The target is an EthD domain-containing protein from Branchiibius.

Target sequence: MHRITVVYEQPTSVDEFEEHYANTHVDLVKSLPGLRRFTTSHPRGLGGEKTPYFVAELWFDDEAALNAALTSPQMAAAGKDAATLPADMTMYLAEVVEQ

Starting nanobody, numbered sequentially along the chain: QVQLQESGGGLVQAGGSLRLSCTTSGLTNRSVIISWFRQAPGEEREFVGAINWRDGRTDYADSVKGRFTISRDNAKNTFYLQMNSLKTEDTAVYYCAAQLEFFRLLREDAAYWGQGTQVTVSS

Here is the predicted structure of the unmutated complex.
Amino acid sequence: MHRITVVYEQPTSVDEFEEHYANTHVDLVKSLPGLRRFTTSHPRGLGGEKTPYFVAELWFDDEAALNAALTSPQMAAAGKDAATLPADMTMYLAEVVEQ
Amino acid sequence: QVQLQESGGGLVQAGGSLRLSCTTSGLTNRSVIISWFRQAPGEEREFVGAINWRDGRTDYADSVKGRFTISRDNAKNTFYLQMNSLKTEDTAVYYCAAQLEFFRLLREDAAYWGQGTQVTVSS
Repeated sequence: MHRITVVYEQPTSVDEFEEHYANTHVDLVKSLPGLRRFTTSHPRGLGGEKTPYFVAELWFDDEAALNAALTSPQMAAAGKDAATLPADMTMYLAEVVEQ
Repeated sequence: QVQLQESGGGLVQAGGSLRLSCTTSGLTNRSVIISWFRQAPGEEREFVGAINWRDGRTDYADSVKGRFTISRDNAKNTFYLQMNSLKTEDTAVYYCAAQLEFFRLLREDAAYWGQGTQVTVSS
């Protein structure tokens, strides 16, 4: 499987972030072609150091499915919407290997 | 919603200078790149330069390096394109665009675009 991971830092407004993400952004992400699983979490640190505020994970069957999603008009819409979320973010792509 | 508005275009003689502004609203994520493009009539849109909002790093097309500088004023949500040593070849409509850094190399349609401002360089 292949995964997109989106790591959000502390929002400038938590209420605005949560409301917009839940009411608008989730549906945009759900529209992505080939999306097999979409999960979100509010992580807690085990060392007490730097912890992200919110993490989104999007799973696809393989690299071809991931690339088709990345080039889709739905991904353009999701990306434009993410630019309006009040939190800085970093995105990662990875092949997920079962251990 | 997100708006980008260019201003500062006009007529200038070759060798002259001009400063364009791109005023932004609705962009609350600093993980964006602000880019300048230009398009002359009958030609394809051409990249001019970009600035990373978070860290201020810039990059420029070879055709404008050393002559054009991008800067920002975070208090005004405004980005500037300072154009020096202007040539008639710089005549174009200039556009600013904003998109998440991640998408900059992947696709242009994931960007917000301004309406453009005309720059005319006379000989």

All structures and binding outcomes described here were predicted by computation rather than measured.

The first design combined N29Q in the nanobody's CDR1 with Y112F in CDR3, and computed binding stayed about level. N29 had hydrogen-bonded to the backbone of target residues A82, A83 and A87, where a helix runs out into a loop. The longer glutamine kept the amide group and bonded to the backbone of A82, L85 and A87. F112 still lay against the target's K80 but, lacking the tyrosine hydroxyl, gave up the hydrogen bond to its backbone. Both changes preserved much of the original chemistry, and the starting nanobody remained the current lead.

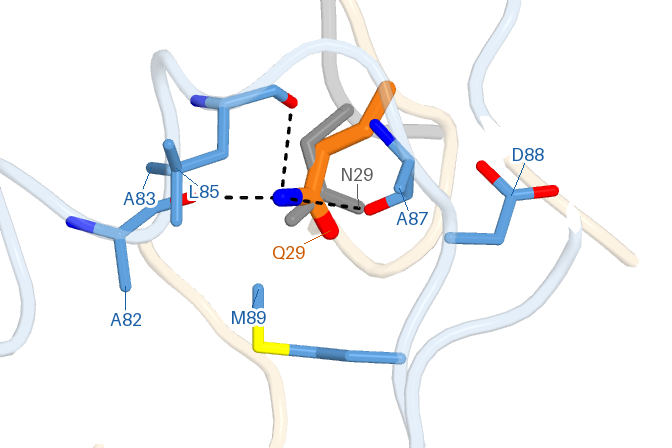
N29Q beside target residues A82, A83, L85, A87, D88 and M89, with the old side chain in gray, the new one in orange and the target's residues in blue. In every panel, a dashed line is a polar contact in that particular model; only those that persist from model to model count as bonds in the text.

Pairing N29K with F103I, in CDR3, gave a predicted loss. K29 made none of the asparagine's hydrogen bonds and only grazed the target's D88. F103 had rested on M75 and G79 of a target helix, which the smaller, branched isoleucine hardly reached. The binder's T28 also lost its hold on target residues T84 and P86. Contacts had thus weakened in both loops, so the loss could not be assigned to either change, and neither was kept.

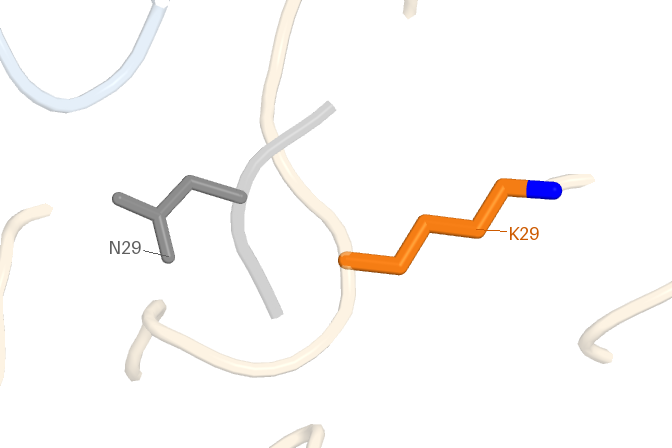
N29K, with the old binder laid onto the new pose and no target residue near enough to be drawn.

N29Q on its own made no appreciable difference to computed binding. Glutamine maintained the hydrogen bonds to the backbone of the target's A82 and A87 and lay against A83, A87, D88 and M89, although the main-chain bond with A83 disappeared. An amide of either length seemed able to serve this site. Since the first design had fared the same, Y112F also appeared to cost little. The lead kept N29.

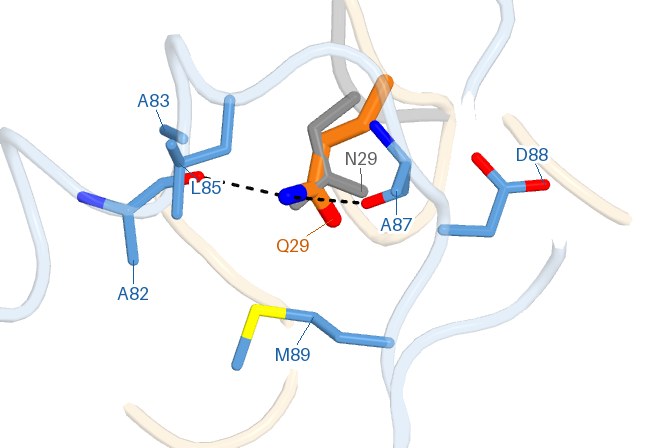
N29Q among target residues A82, A83, L85, A87, D88 and M89.

With Y112M, computed binding went down. Methionine still touched the target's K80 but could not hydrogen-bond to its backbone, and a new contact between the binder's V2 and the target's T84 did not compensate. Phenylalanine had lacked the same bond without evident harm, so the likelier cause was the missing ring. A flat, rigid aromatic face may support the long hydrocarbon stretch of a lysine better than a flexible chain does. Y112 was retained.

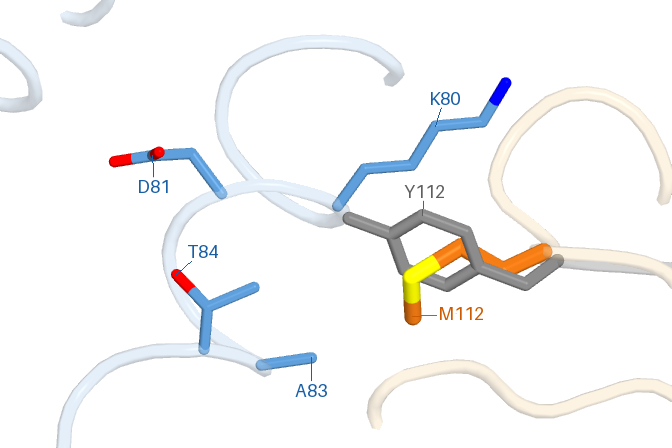
Y112M near target residues K80, D81, A83 and T84.

Two CDR3 changes, L100D and F102L, together produced a large predicted loss. The model could no longer place the nanobody on the target with confidence, so there were no new contacts to interpret. In the lead, L100 had covered the target's G79, A83 and M89, while F102 had met L70, M91 and L93. Burying a carboxylate on such a nonpolar surface would be costly, and shrinking the phenylalanine could have left a gap. Either or both may have been responsible, and the pair was discarded.

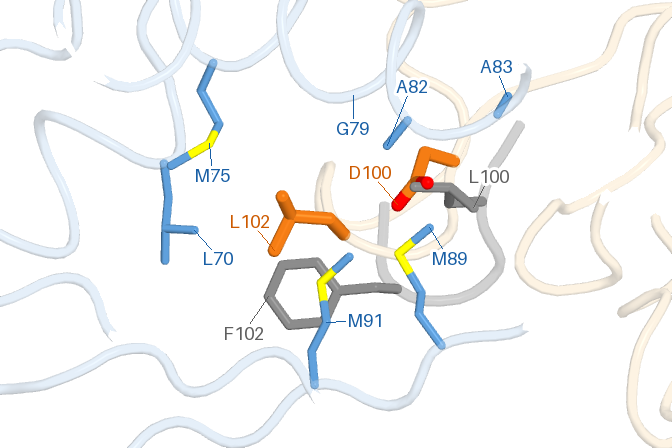
F102L and L100D with target residues L70, M75, G79, A82, A83, M89 and M91.

The CDR1 change T28R brought a predicted gain. Threonine had hydrogen-bonded to the backbone of the target's T84 and leaned on P86. Arginine gave up that bond but kept the proline contact, and it was long enough to form a salt bridge with E16 on another target helix. Its main chain bonded with that of A83, and the binder's R30 gained a salt bridge with the target's D88. These charge pairs, added around the existing hydrogen bonds, probably accounted for the improvement. This design became the current lead.

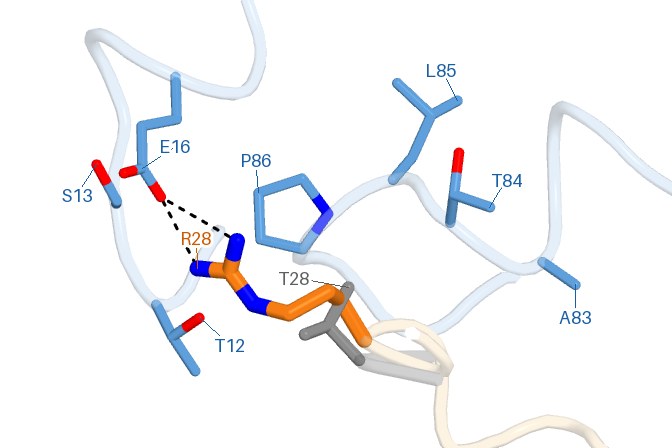
T28R with target residues T12, S13, E16, A83, T84, L85 and P86.

Computed binding was essentially unchanged by L106I in CDR3. Leucine had only brushed the target's L70, and isoleucine sat against it more closely. Meanwhile the binder's N29 used its side chain instead of its main chain to bond with the backbone of A83 and L85, and it lost its nonpolar contact with A83. The closer fit at L70 yielded no net benefit, so L106 stayed.

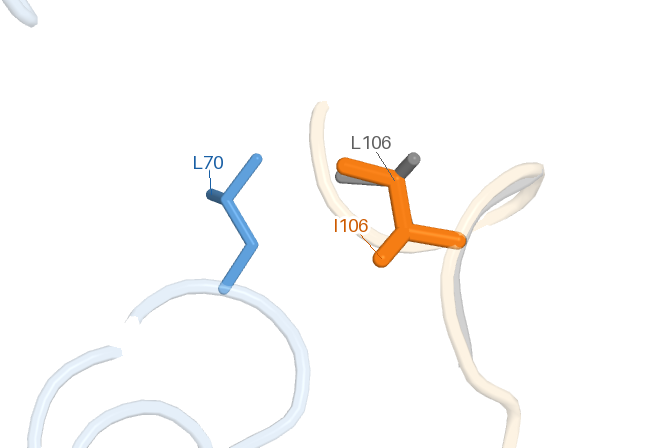
L106I next to the target's L70.

A110M, also in CDR3, gave neither a predicted gain nor a loss. Alanine had touched the target's A76, and methionine extended that contact to T71. Other parts of the loop adjusted. F102 moved from the target's L70 and L93 to the strand residues M89 and T90, F103 picked up M91, and R107 lost a hydrogen bond to the backbone of L70. There was evidently room for a longer side chain, but the result looked like an even exchange of contacts, and it was not carried forward.

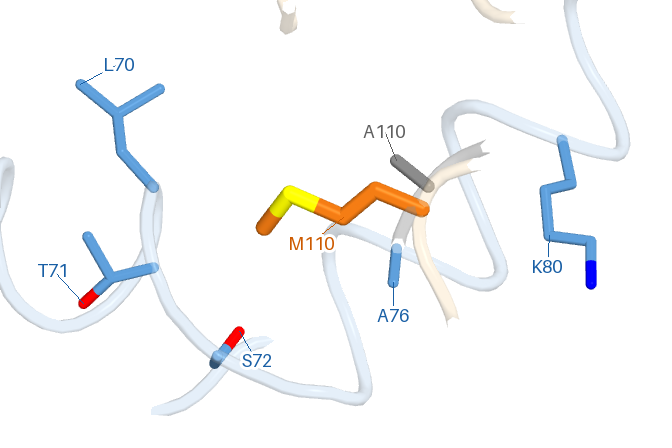
A110M with target residues L70, T71, S72, A76 and K80.

Computed binding fell when G26L in CDR1 was combined with R54Y in CDR2. Like the glycine before it, L26 scarcely met the target's A83 and T84. R54 had been in only loose contact with target residues D88 to T90, and tyrosine settled against D88. The binder's N29 again rearranged its hydrogen bonds, much as it had without penalty under L106I. The contacts did not clearly explain the loss. Removing a positive charge near an aspartate, or a flexible glycine from the start of a loop, could each have contributed. Both changes were dropped.

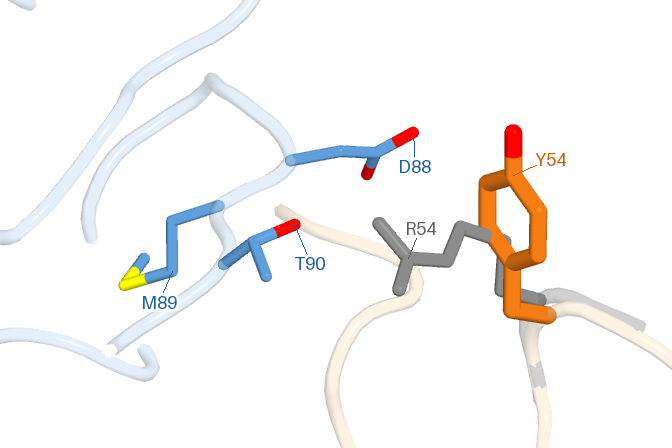
R54Y beside target residues D88, M89 and T90.

A design carrying R54K and A110S showed a predicted gain. Lysine formed a salt bridge with the target's D88, which arginine had only skirted, while serine kept the alanine's contact with A76. F102 shifted onto the target's M89 and T90, F103 reached M91, and R107 lost its bond to L70. The same rearrangement had accompanied A110M without benefit, so it was probably not sufficient to explain the gain. The salt bridge was a plausible contributor, but neither change was tested alone. Both passed into the new lead, alongside R28.

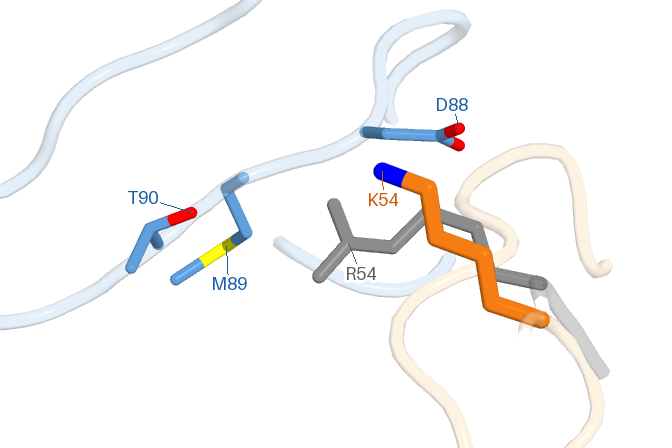
R54K beside target residues D88, M89 and T90.

N29F caused a large drop in computed binding. In the current lead, N29 had hydrogen-bonded to the backbone of the target's A82, A83, L85 and A87. Phenylalanine touched much of the same region, from A82 to M89, but made none of those bonds. The binder's R28 gained contacts with T84 and L85, and F102 slid back toward L70. The ring probably covered polar backbone groups without giving them a partner, which would also explain why glutamine, another amide, had been tolerated. The lead kept its asparagine.

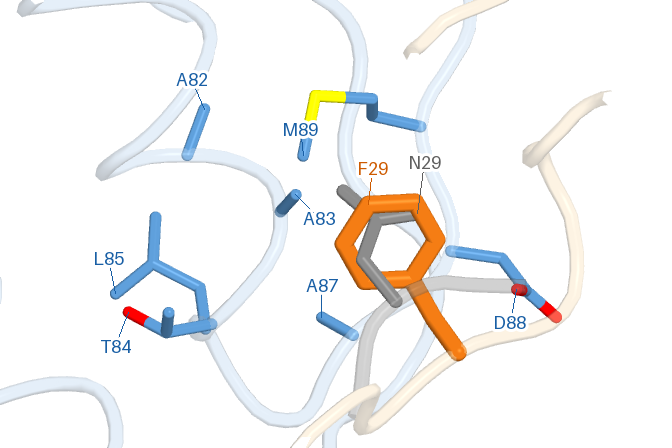
N29F among target residues A82, A83, T84, L85, A87, D88 and M89.

Computed binding went up with L105F in CDR3. Neither the leucine nor the phenylalanine made consistent contact with the target, so the contacts offered no explanation. The larger ring might have steadied the loop that presents F102 and F103, but that was conjecture. F105 was adopted into the current lead.

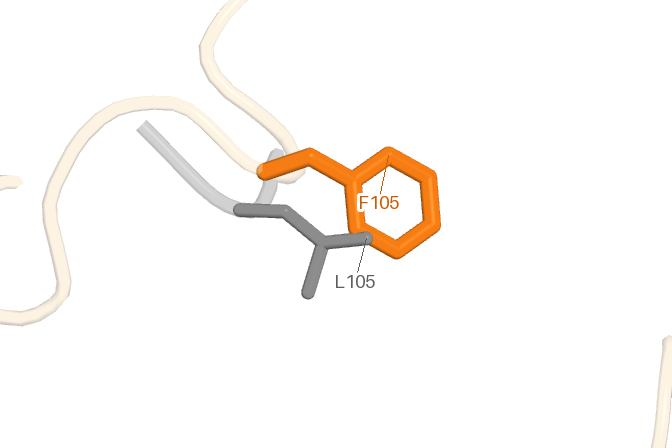
L105F, with no target residue near enough to be drawn.

Restoring two starting residues through K54R and S110A led to a predicted loss. K54 had only a marginal contact with the target's D88 in this lead, whereas arginine formed salt bridges with E9 and D88 and a hydrogen bond to the backbone of M89. On the other hand, A110 no longer held steadily to the target's A76, and the binder's N29 lost its nonpolar contact with A87. The outcome supported K54 and S110 as a pair, and both were kept. It also cautioned against crediting the earlier gain to a salt bridge alone, since richer polar contacts at position 54 had now accompanied a loss.

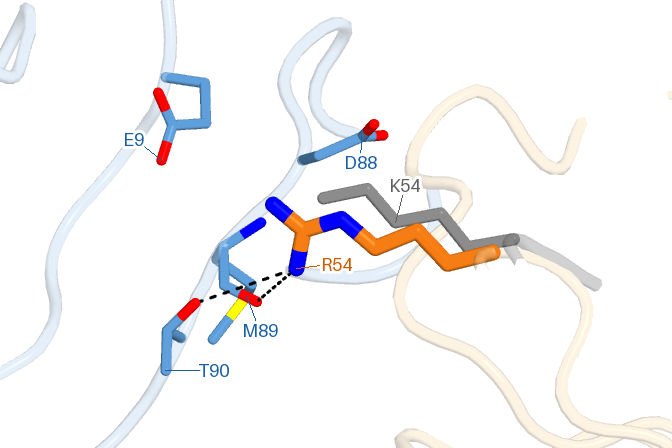
K54R with target residues E9, D88, M89 and T90.

R28I together with S110T sent computed binding sharply down. Isoleucine touched the target's A83 but lost the salt bridge to E16, the main-chain bond with A83 and the contact with P86. Next to it, N29 lost its hydrogen bond to the target's A87, and in CDR3, L100 moved from G79 to A82. Threonine met A76 just as serine had. The visible damage centered on CDR1, which pointed to the removal of arginine, though a contribution from S110T could not be excluded. The lead was unchanged.

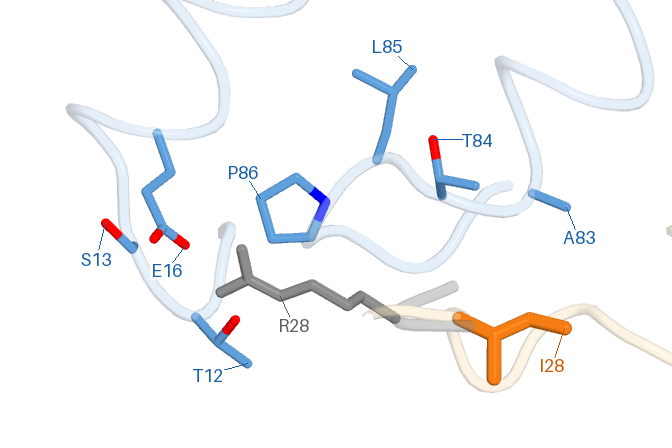
R28I with target residues T12, S13, E16, A83, T84, L85 and P86.

F103L left computed binding about where it had been. Phenylalanine had spanned the target's M75, G79 and M91, and leucine held only M75, while the binder's R30 made an added contact with D88. A smaller nonpolar side chain therefore seemed adequate here, provided it still reached M75, which isoleucine had hardly done when paired with N29K. With no advantage predicted, F103 stayed.

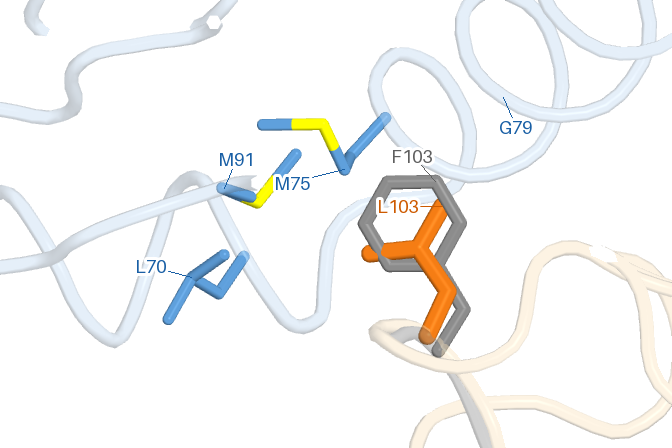
F103L near target residues L70, M75, G79 and M91.

A large predicted loss followed from R28T and S110A. Threonine kept the contact with the target's P86 and the main-chain bond with A83, and it added hydrogen bonds to the backbone of T84 and L85, but it made no salt bridge with E16. A110 still touched A76. The binder's N29 lost its nonpolar contact with A87, and F102 returned from M89 and T90 to L70 and L93. S110A may have shared the blame, but the result agreed with the gain from T28R alone and suggested that local hydrogen bonds could not replace the charge pair. Neither change was kept.

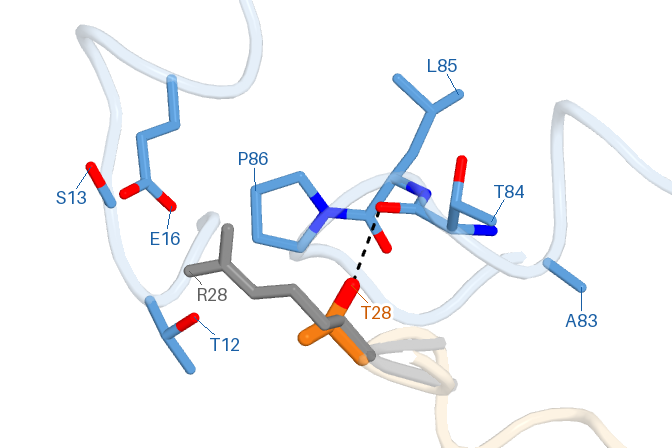
R28T with target residues T12, S13, E16, A83, T84, L85 and P86.

The best design overall was the lead established by L105F, which carried T28R, R54K, L105F and A110S. It showed a large predicted gain over the starting nanobody, and its interface was modelled with confidence.

Final sequence: QVQLQESGGGLVQAGGSLRLSCTTSGLRNRSVIISWFRQAPGEEREFVGAINWKDGRTDYADSVKGRFTISRDNAKNTFYLQMNSLKTEDTAVYYCAAQLEFFRFLREDSAYWGQGTQVTVSS

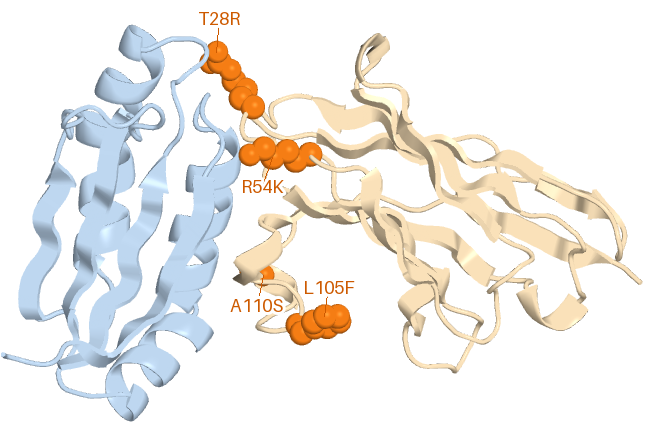
The whole final complex, with the target in pale blue, the binder in pale orange and the side chains that differ from the start as orange spheres.

On this target, the predictions favor a polar CDR1 beside a largely nonpolar CDR3 patch. Binder position 28 is best served by a long, positive side chain, arginine among those tried, that reaches the target's E16. Position 29 calls for an amide, asparagine or glutamine, to bond with the target's backbone between A82 and A87. R30 pairs with the target's D88, and S31 bonds to the backbone of M89. In CDR3, L100, F102 and F103 cover the target's M75, G79, A83 and the strand from M89 to M91, with leucine acceptable at 103. R107 bonds to the backbone of the target's T71, and position 112 prefers an aromatic ring against K80. The predictions also favor K54 and S110 as a pair, and F105 despite its lack of steady target contact.

They argue against a bulky nonpolar ring at binder position 29, giving up the positive charge at 28, and replacing the ring at 112 with methionine. The combinations of L100D with F102L, N29K with F103I, and G26L with R54Y are also disfavored. Extra contact alone was a poor guide to computed binding, and the clearest preferences were for side chains that matched the target's exposed backbone and acidic groups.